Client: The target is a UspA domain-containing protein: MNKELNFLVVLDDSEEMFKALKYAALRSVRTNGRVAILYTFDTLDFSHWKAVEDIAEAESRDEAESKIEKYENFVLKFTDRKPKKFIMKGDRIECIIDFLNSNKFISNFVLAASSSNTGPGQLITSFTGKHRSKIKVPITIIPSDLSEEEIDNLS

The starting minibinder is: SIKEKTIKFKIGAIDVELRMGKKYIIYLRAGEWQAEVVSTSLKKNLKLAAAVIKNILEDLAKQ

Predicted starting complex, target first:
């Protein structure tokens, strides 16, 4: 295959997210592809006060840059190819929809199930239900309780 | 050596392909939407896939 595969992971600091990130990184190595990471933030609490919102947005962007560096370093434990990095302001679900429809180079959307007993998590629930038809990118879903060795074997 | 098996079937409008071997992959397709559920545990894979299938079927029923 001559086309580079790009595996998207959306960042939320959950333990499950790091498992999805490791899986995506290992899949990228085995397919000679690349990881794409998307971080989203929102400043809705301050949207009516422009000066305060500008400060909150700048602070949120600084935090996002710090977290993205942390996640990039994690990905680089498993691949020598730098991930593609993206930061978006807005509702997380809407950001993902907009991102995937605007960035056709994304080959696969990798998600980890929540460890909660109340269901597989917000993103999985959204993109298998209400927002199912709004994205065309194949989705890969992995369980929340995979060990490091199990992820190695799946990839 | 574990033999690899593939089972294909439908649940409503959802095409399902279960691939069983060293790992378990459940491929799901509903129209243009597609996903895979991947695990080393068949029981956990089936439980997760069932939740996904239920969510899809509930969404399709609203249309």
């Amino acid at each position: 295959m001559n086309k580079e595969l790009n595996f998207l992971v959306v960042l939320d600091d959950s333990e499950e997210m790091f498992k999805a990130l490791k899986y995506a990184a290992l899949r990228s190595v085995r397919t000679n592809g690349r990881v794409a990471i998307l971080y989203t933030f929102d400043t809705l609490d301050f949207s009516h006060w422009k000066a305060v919102e500008d400060i909150a947005e700048a602070e949120s962007r600084d935090e996002a840059e710090s977290k993205i560096e942390k996640y990039e370093n994690f990905v680089l434990k498993f691949t020598d190819r730098k991930p593609k990095k993206f930061i978006m302001k807005g509702d997380r679900i809407e950001c993902i929809i907009d991102f995937l429809n605007s960035n056709k180079f994304i080959s696969n959307f990798v998600l980890a199930a929540s460890s909660s007993n109340t269901g597989p998590g917000q993103l999985i629930t959204s993109f298998t239900g209400k927002h199912r038809s709004k994205i065309k990118v194949p989705i890969t879903i992995i369980p929340s309780d995979l060990s490091e060795e199990e992820i190695d074997n799946l990839s | 050596s574990i033999k690899e098996k593939t089972i294909k079937f439908k649940i409503g409008a959802i095409d399902v392909e279960l691939r069983m071997g060293k790992k378990y992959i459940i491929y799901l397709r509903a129209g243009e939407w597609q996903a895979e559920v991947v695990s080393t545990s068949l029981k956990k894979n089936l439980k997760l896939a069932a939740a996904v299938i239920k969510n899809i079927l509930e969404d399709l029923a609203k249309q």

Every structure and binding effect discussed here is a computational prediction, not a measurement.

What do the binder mutations A35M, E36L and K44M do together?

Consultant: Predicted binding is far weaker. In the starting binder, A35 and E36 on strand 4 lie against target I139 and T140, with E36 also hydrogen-bonding to T140, while K44 on the helix forms a salt bridge with target D145. The mutations remove those polar groups and add bulk at 35. The mutant has no reliable placement on the target, so the cause is uncertain. The start remains the working design.

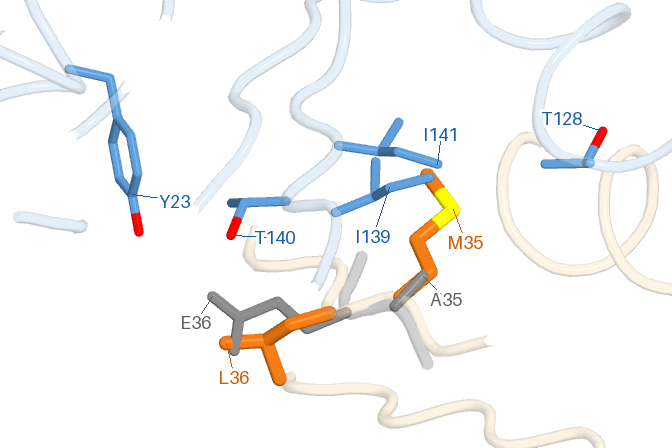
E36L and A35M, overlaid on the starting pose near target I139, T140 and I141, with old side chains gray, new ones orange and target residues blue. Dashes in these pictures mark polar contacts in a single prediction; the description keeps to bonds found in a majority of the models.

Client: What about Q34F, V52Y and N55K?

Consultant: This mutant is much less likely to bind, by the model, and is dropped. Binder Q34 rests on target P138, while helix residues V52 and N55 meet target T128, with N55 hydrogen-bonding to it and to the T125 backbone. Tyrosine and lysine may crowd that patch, but no dependable complex emerges to show it.

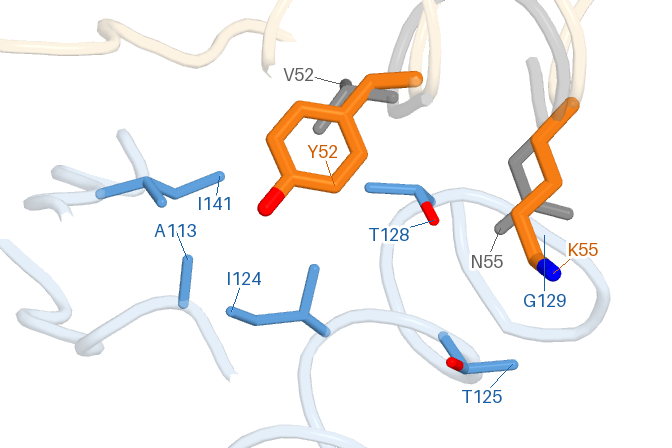
V52Y and N55K near target I124, T125 and T128.

Client: And E32Y, S39E and L60D?

Consultant: They are predicted to diminish binding, so they are not kept. In a binder loop, Y32 loses the salt bridge to target K136. On strand 4, E39 only grazes target P143, where serine sat snugly, and binder N55 stops packing against target T128. Binder D60 gains a salt bridge with target R132, apparently too little to compensate.

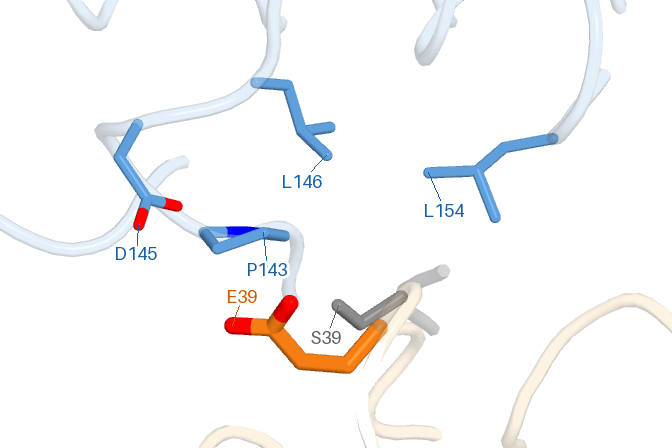
S39E near target P143, D145 and L154.

Client: What does N55I do?

Consultant: Predicted binding is about the same. This helix position gives up hydrogen bonds to target T125 and T128, and the isoleucine lies against both and reaches target P120. Added nonpolar contact may roughly repay the lost polar bonds. Binder L60 also slips off target R132. The working design is still the start.

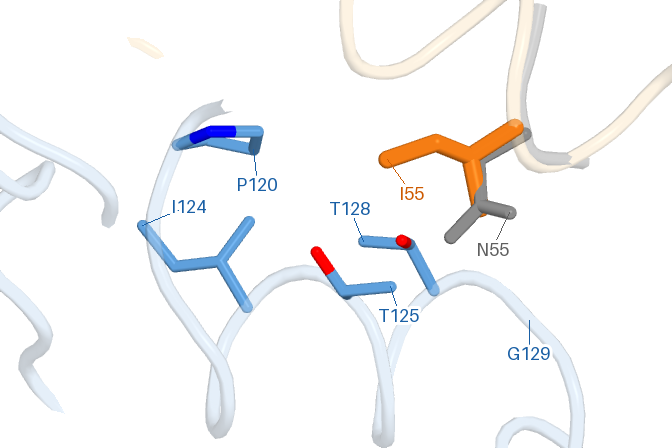
N55I near target P120, T125 and T128.

Client: How about K8R, A30V and N55I?

Consultant: Predicted binding is stronger, and this becomes the working design. Binder I55 again covers target P120, T125 and T128. R8, on binder strand 1, has no lasting target contact, and V30, on strand 3, only brushes target R132, as alanine did. Binder K44 gains a salt bridge with target E150, while I56 and L60 lose their packing against target R132. Since N55I alone is neutral, the other mutations seem to contribute, though their contacts do not show how.

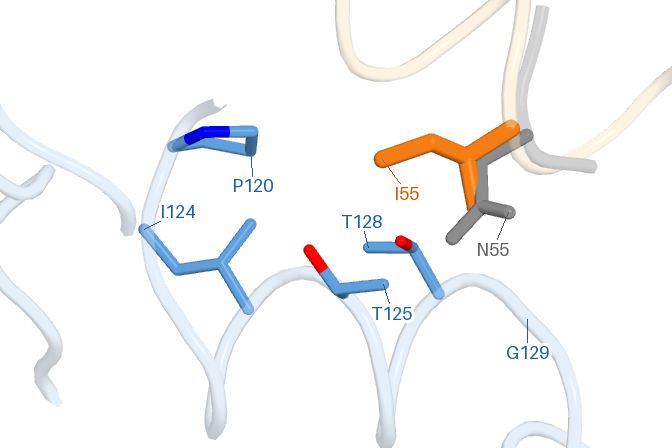
N55I with target P120, I124, T125 and T128.

Client: From there, what happens with E32L, E36L and L48F?

Consultant: Binding is predicted to be much weaker, and the mutant is set aside. Binder L32 cannot form the salt bridge to target K136. L36 keeps the binder's backbone pairing with target I139 and I141 but loses the hydrogen bond to T140. On the helix, F48 still meets target A113 and I141, exchanging P143 for P120. Either the lost polar bonds or the bulky ring could be responsible.

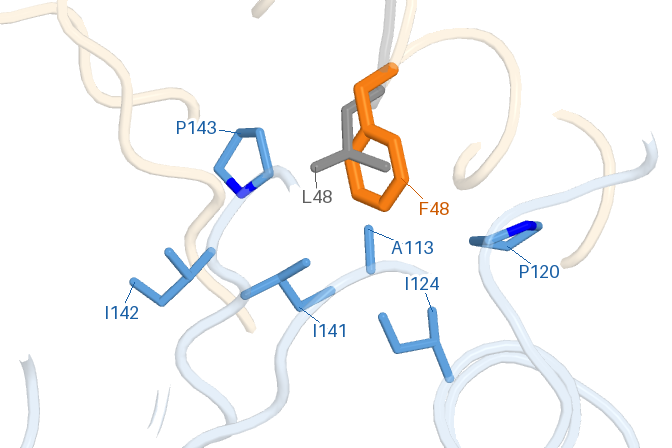
L48F among target A113, P120, I141 and P143.

Client: What about E32D, E36D and S39R?

Consultant: By the model, this mutant is far less likely to bind, and it is not kept. Aspartate preserves the charge but is shorter, so binder positions 32 and 36 may no longer reach target K136 and T140. Arginine also puts a long, charged chain where serine fitted against target P143. Without a trustworthy bound structure, these remain guesses.

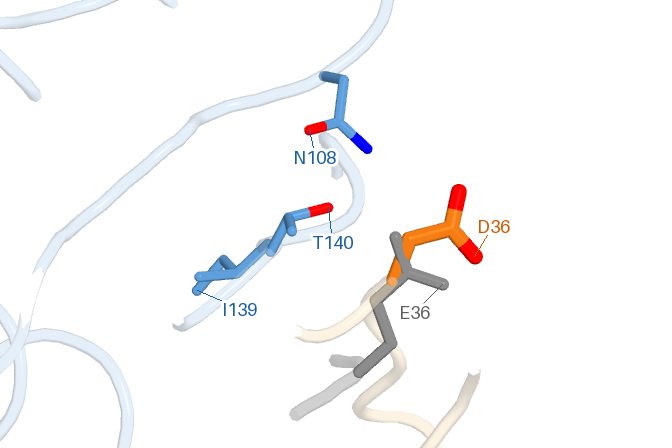
E36D, overlaid on the working design's pose near target N108, I139 and T140.

Client: And V38I?

Consultant: It leaves predicted binding essentially unchanged. This strand 4 residue keeps its backbone hydrogen bond with target I141 and its contact with L154. The larger side chain also reaches target T140, and binder V37 settles against target I141. There seems to be room for the extra carbon but little reward, so valine stays.

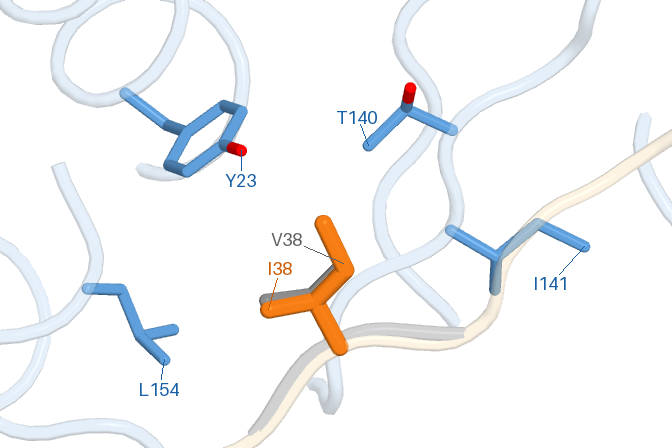
V38I near target Y23, T140, I141 and L154.

Client: What does E36P do?

Consultant: It is predicted to diminish binding sharply. Binder E36 pairs through its backbone with target I139 and I141, joining the binder's strand to the target's. Proline has no backbone NH to donate, fits poorly within a sheet, and cannot make glutamate's hydrogen bond to target T140. Disrupted pairing probably explains why no convincing complex is predicted. E36 stays.

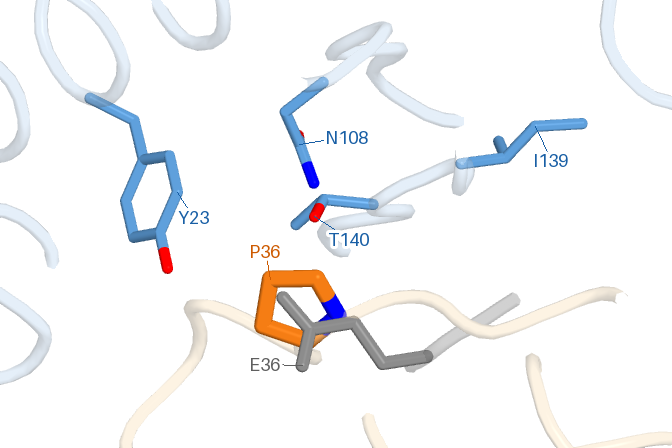
E36P, overlaid on the working design's pose near target I139 and T140.

Client: How does Q34R fare?

Consultant: Predicted binding holds about level. Like glutamine, arginine at this strand 4 position leans on target P138 and pairs its backbone with target I139, a bond that needs no particular side chain. Binder E32 loses its salt bridge with target K136 at no evident cost. The working design keeps Q34.

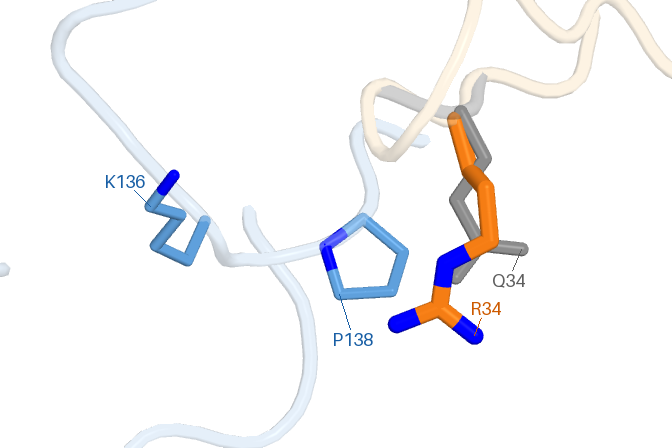
Q34R beside target K136 and P138.

Client: What about V30I, V38T and D59N?

Consultant: Predicted binding is far weaker, so none is adopted. Binder V30 has only a marginal contact with target R132. V38T puts a hydroxyl where valine met the nonpolar target L154, and D59N removes the charge behind the helix's salt bridge with target R132. Both are plausible costs, but the mutant cannot be placed with confidence, and the three effects cannot be separated.

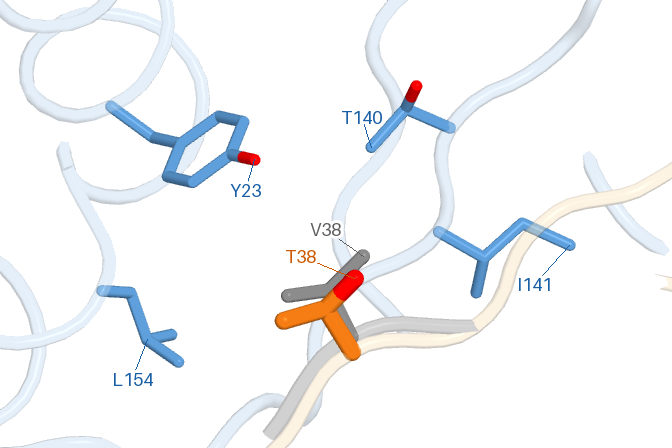
V38T, overlaid on the working design's pose near target T140, I141 and L154.

Client: And V37A?

Consultant: The mutant is about as likely to bind, by the model. Although binder position 37 lies on strand 4, valine and alanine alike only skim target I141, which may be why trimming it is tolerated. Binder L48 loses its contact with target A113. The working design retains V37.

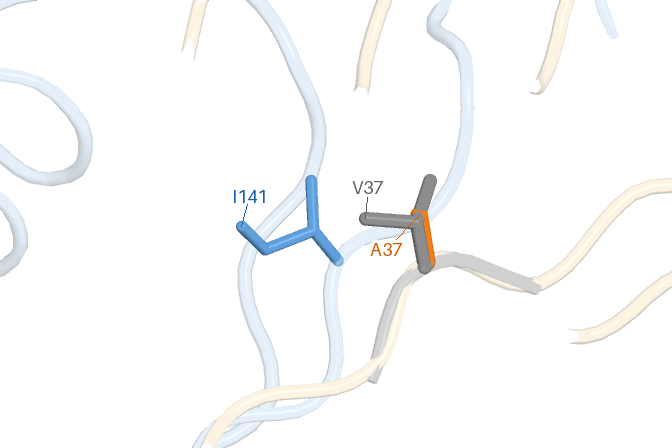
V37A beside target I141.

Client: What happens with S1N, Q34R and L60I?

Consultant: There is no appreciable change in predicted binding, and the working design stands. The binder's first residue has no stable target contact in either form. R34 preserves the binder's contacts with target P138 and I139, and I60 on the helix is as loosely associated with target R132 as the leucine it replaces.

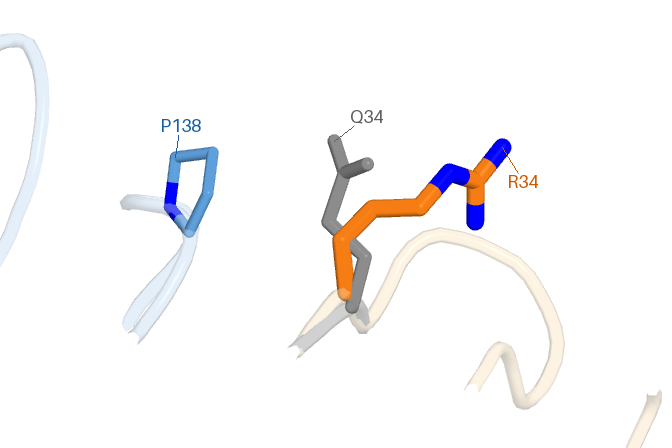
Q34R beside target P138.

Client: How about A13E, I26V and K62A?

Consultant: Together they are predicted to boost binding, and all three enter the working design. They sit in a binder loop, strand 3 and the helix, respectively, and none holds a target contact before or after. Binder E32 even loses its salt bridge with target K136, so the contacts do not explain the gain. An effect on the binder's own fold or its overall charge is possible.

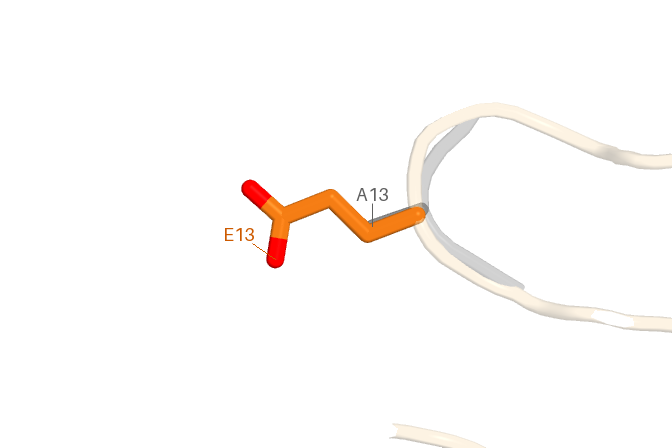
A13E, with no target residue close enough to be drawn.

Client: What does K10R do?

Consultant: Predicted binding stays much the same. The mutation keeps a positive charge on binder strand 1, where neither side chain engages the target consistently. K10 remains.

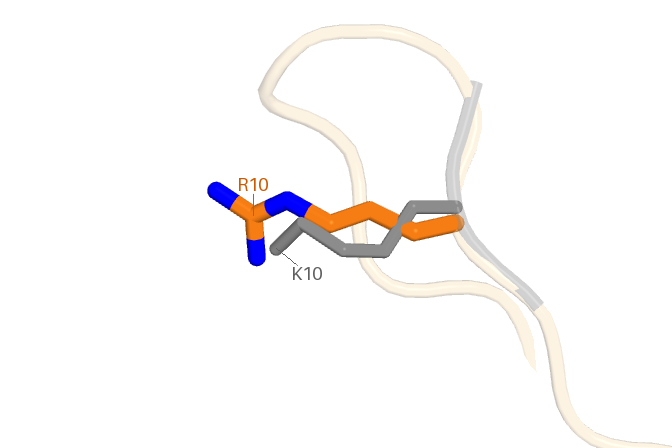
K10R, with no target residue near enough to show.

Client: And K43E?

Consultant: This mutant is more likely to bind, by the model, and becomes the working design. Neither lysine nor glutamate at this helix position makes a persistent target contact, so no direct interaction accounts for it. Glutamate might suit the helix or the binder's charge balance better, but that is inference.

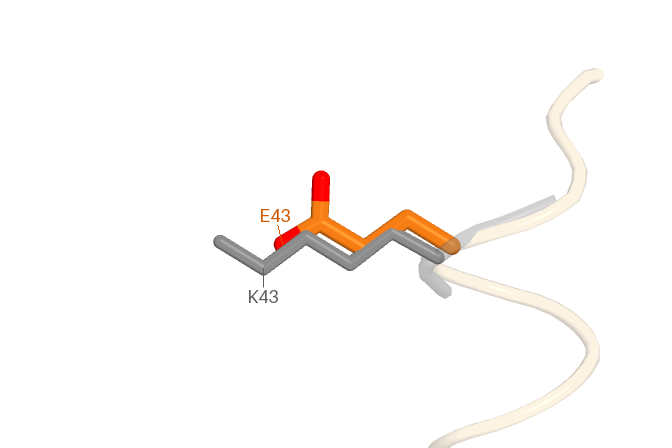
K43E, with no target residue within drawing range.

Client: What does V38I do in this background?

Consultant: Once more, predicted binding is about the same. Binder I38 keeps the contacts with target I141 and L154 and adds T140, while binder V37 closes onto target I141. The added packing again brings no clear benefit, and V38 is kept.

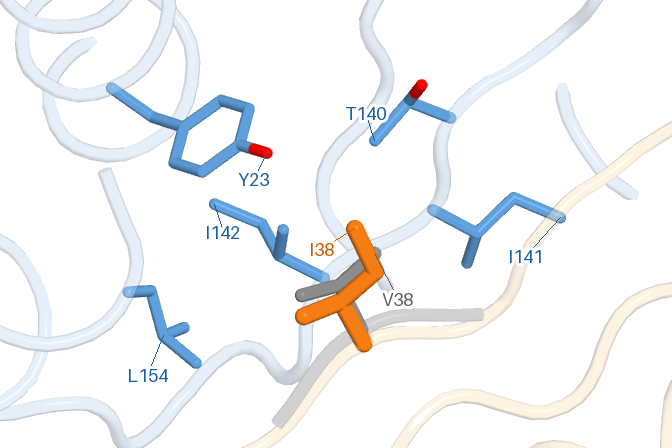
V38I with target Y23, T140, I141, I142 and L154.

Client: What about V30S, E43K and I56T?

Consultant: Predicted binding is weaker, and the mutant is discarded. Binder S30 loses a faint contact with target R132. On the helix, T56 replaces packing against target T128 with a hydrogen bond to its backbone. Binder D59 and L60 now press on target R132, but W33 and A35 lose their packing against target I139. That loosening may matter, though E43K also undoes a mutation that helps on its own, so I56T cannot be singled out.

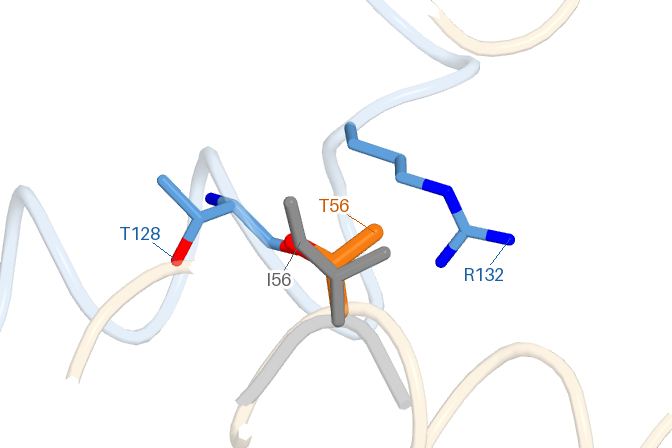
I56T near target T128 and R132.

Client: And S39R, K44I and I55D?

Consultant: They are predicted to diminish binding greatly and are not carried forward. Binder R39 hardly reaches target P143, and I44 forfeits the salt bridges with target D145 and E150. Binder D55 gives up the close fit against target P120, T125 and T128, perhaps because a charge is costly to bury where neutral asparagine and isoleucine both fit.

The wider interface shifts too. Binder K23 loses its hydrogen bond to target L154, and binder T40 and L48 come away from target L154 and A113. New contacts from binder E36, V37 and V38 to target R27, I141 and Y23, respectively, do not appear to compensate.

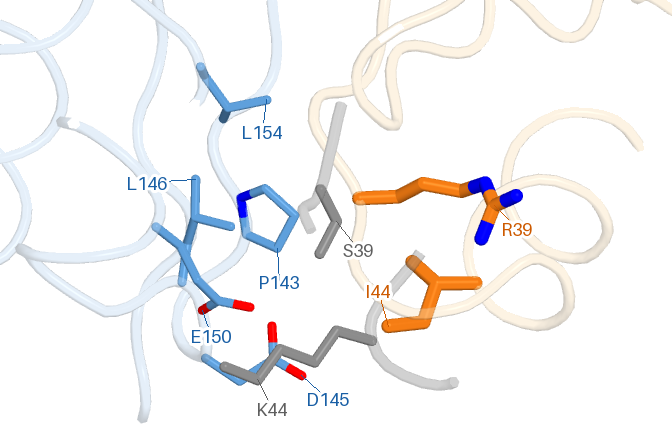
S39R and K44I near target P143, D145 and E150.

Client: Which design comes out best overall?

Consultant: The working design carrying K8R, A13E, I26V, A30V, K43E, N55I and K62A: SIKEKTIRFKIGEIDVELRMGKKYIVYLRVGEWQAEVVSTSLEKNLKLAAAVIKIILEDLAAQ

Its predicted binding is far stronger than the start's, and its interface is modelled with confidence. Of the mutated residues, only I55 sits firmly against the target, so direct contacts leave much of the gain unexplained.

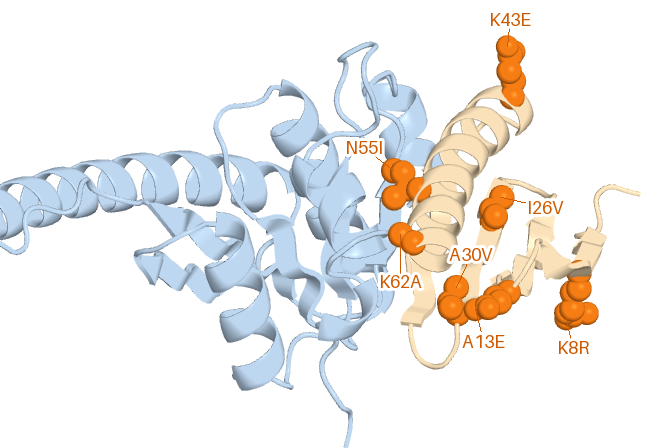
The whole final complex, with the target pale blue, the binder pale orange and side chains that differ from the start as orange spheres.

Client: What does this target want from a binder?

Consultant: The predictions favor a strand that pairs with target I139 and I141 through the backbones of binder positions 34, 36 and 38. Along it, they favor glutamate at 36 to hydrogen-bond with target T140, valine or isoleucine at 38 against target L154, and small residues at 35 and 39 against target I139 and P143. Position 34 accepts glutamine or arginine. Binder W33 lies against target T128, R132 and I139, binder T40 bonds to target E150, and binder K23 to the backbone of target L154, though these three are untested.

On the binder's helix, the favored pattern is a positive residue at 44 facing target D145 and E150, aliphatic side chains at 48, 52, 55 and 56 over the target surface around A113, P120 and T128, and an acid at 59 facing target R132. Asparagine also serves at 55, and the salt bridge from binder E32 seems dispensable.

The clearest thing to avoid is proline at 36. The predictions also disfavor other replacements of E36, large charged residues at 39, aromatics at 48 or 52, a charge at 55, and loss of the charge at 44 or 59, although those warnings all come from combined mutations. With that interface preserved, positions away from it, such as 43, can still strengthen predicted binding.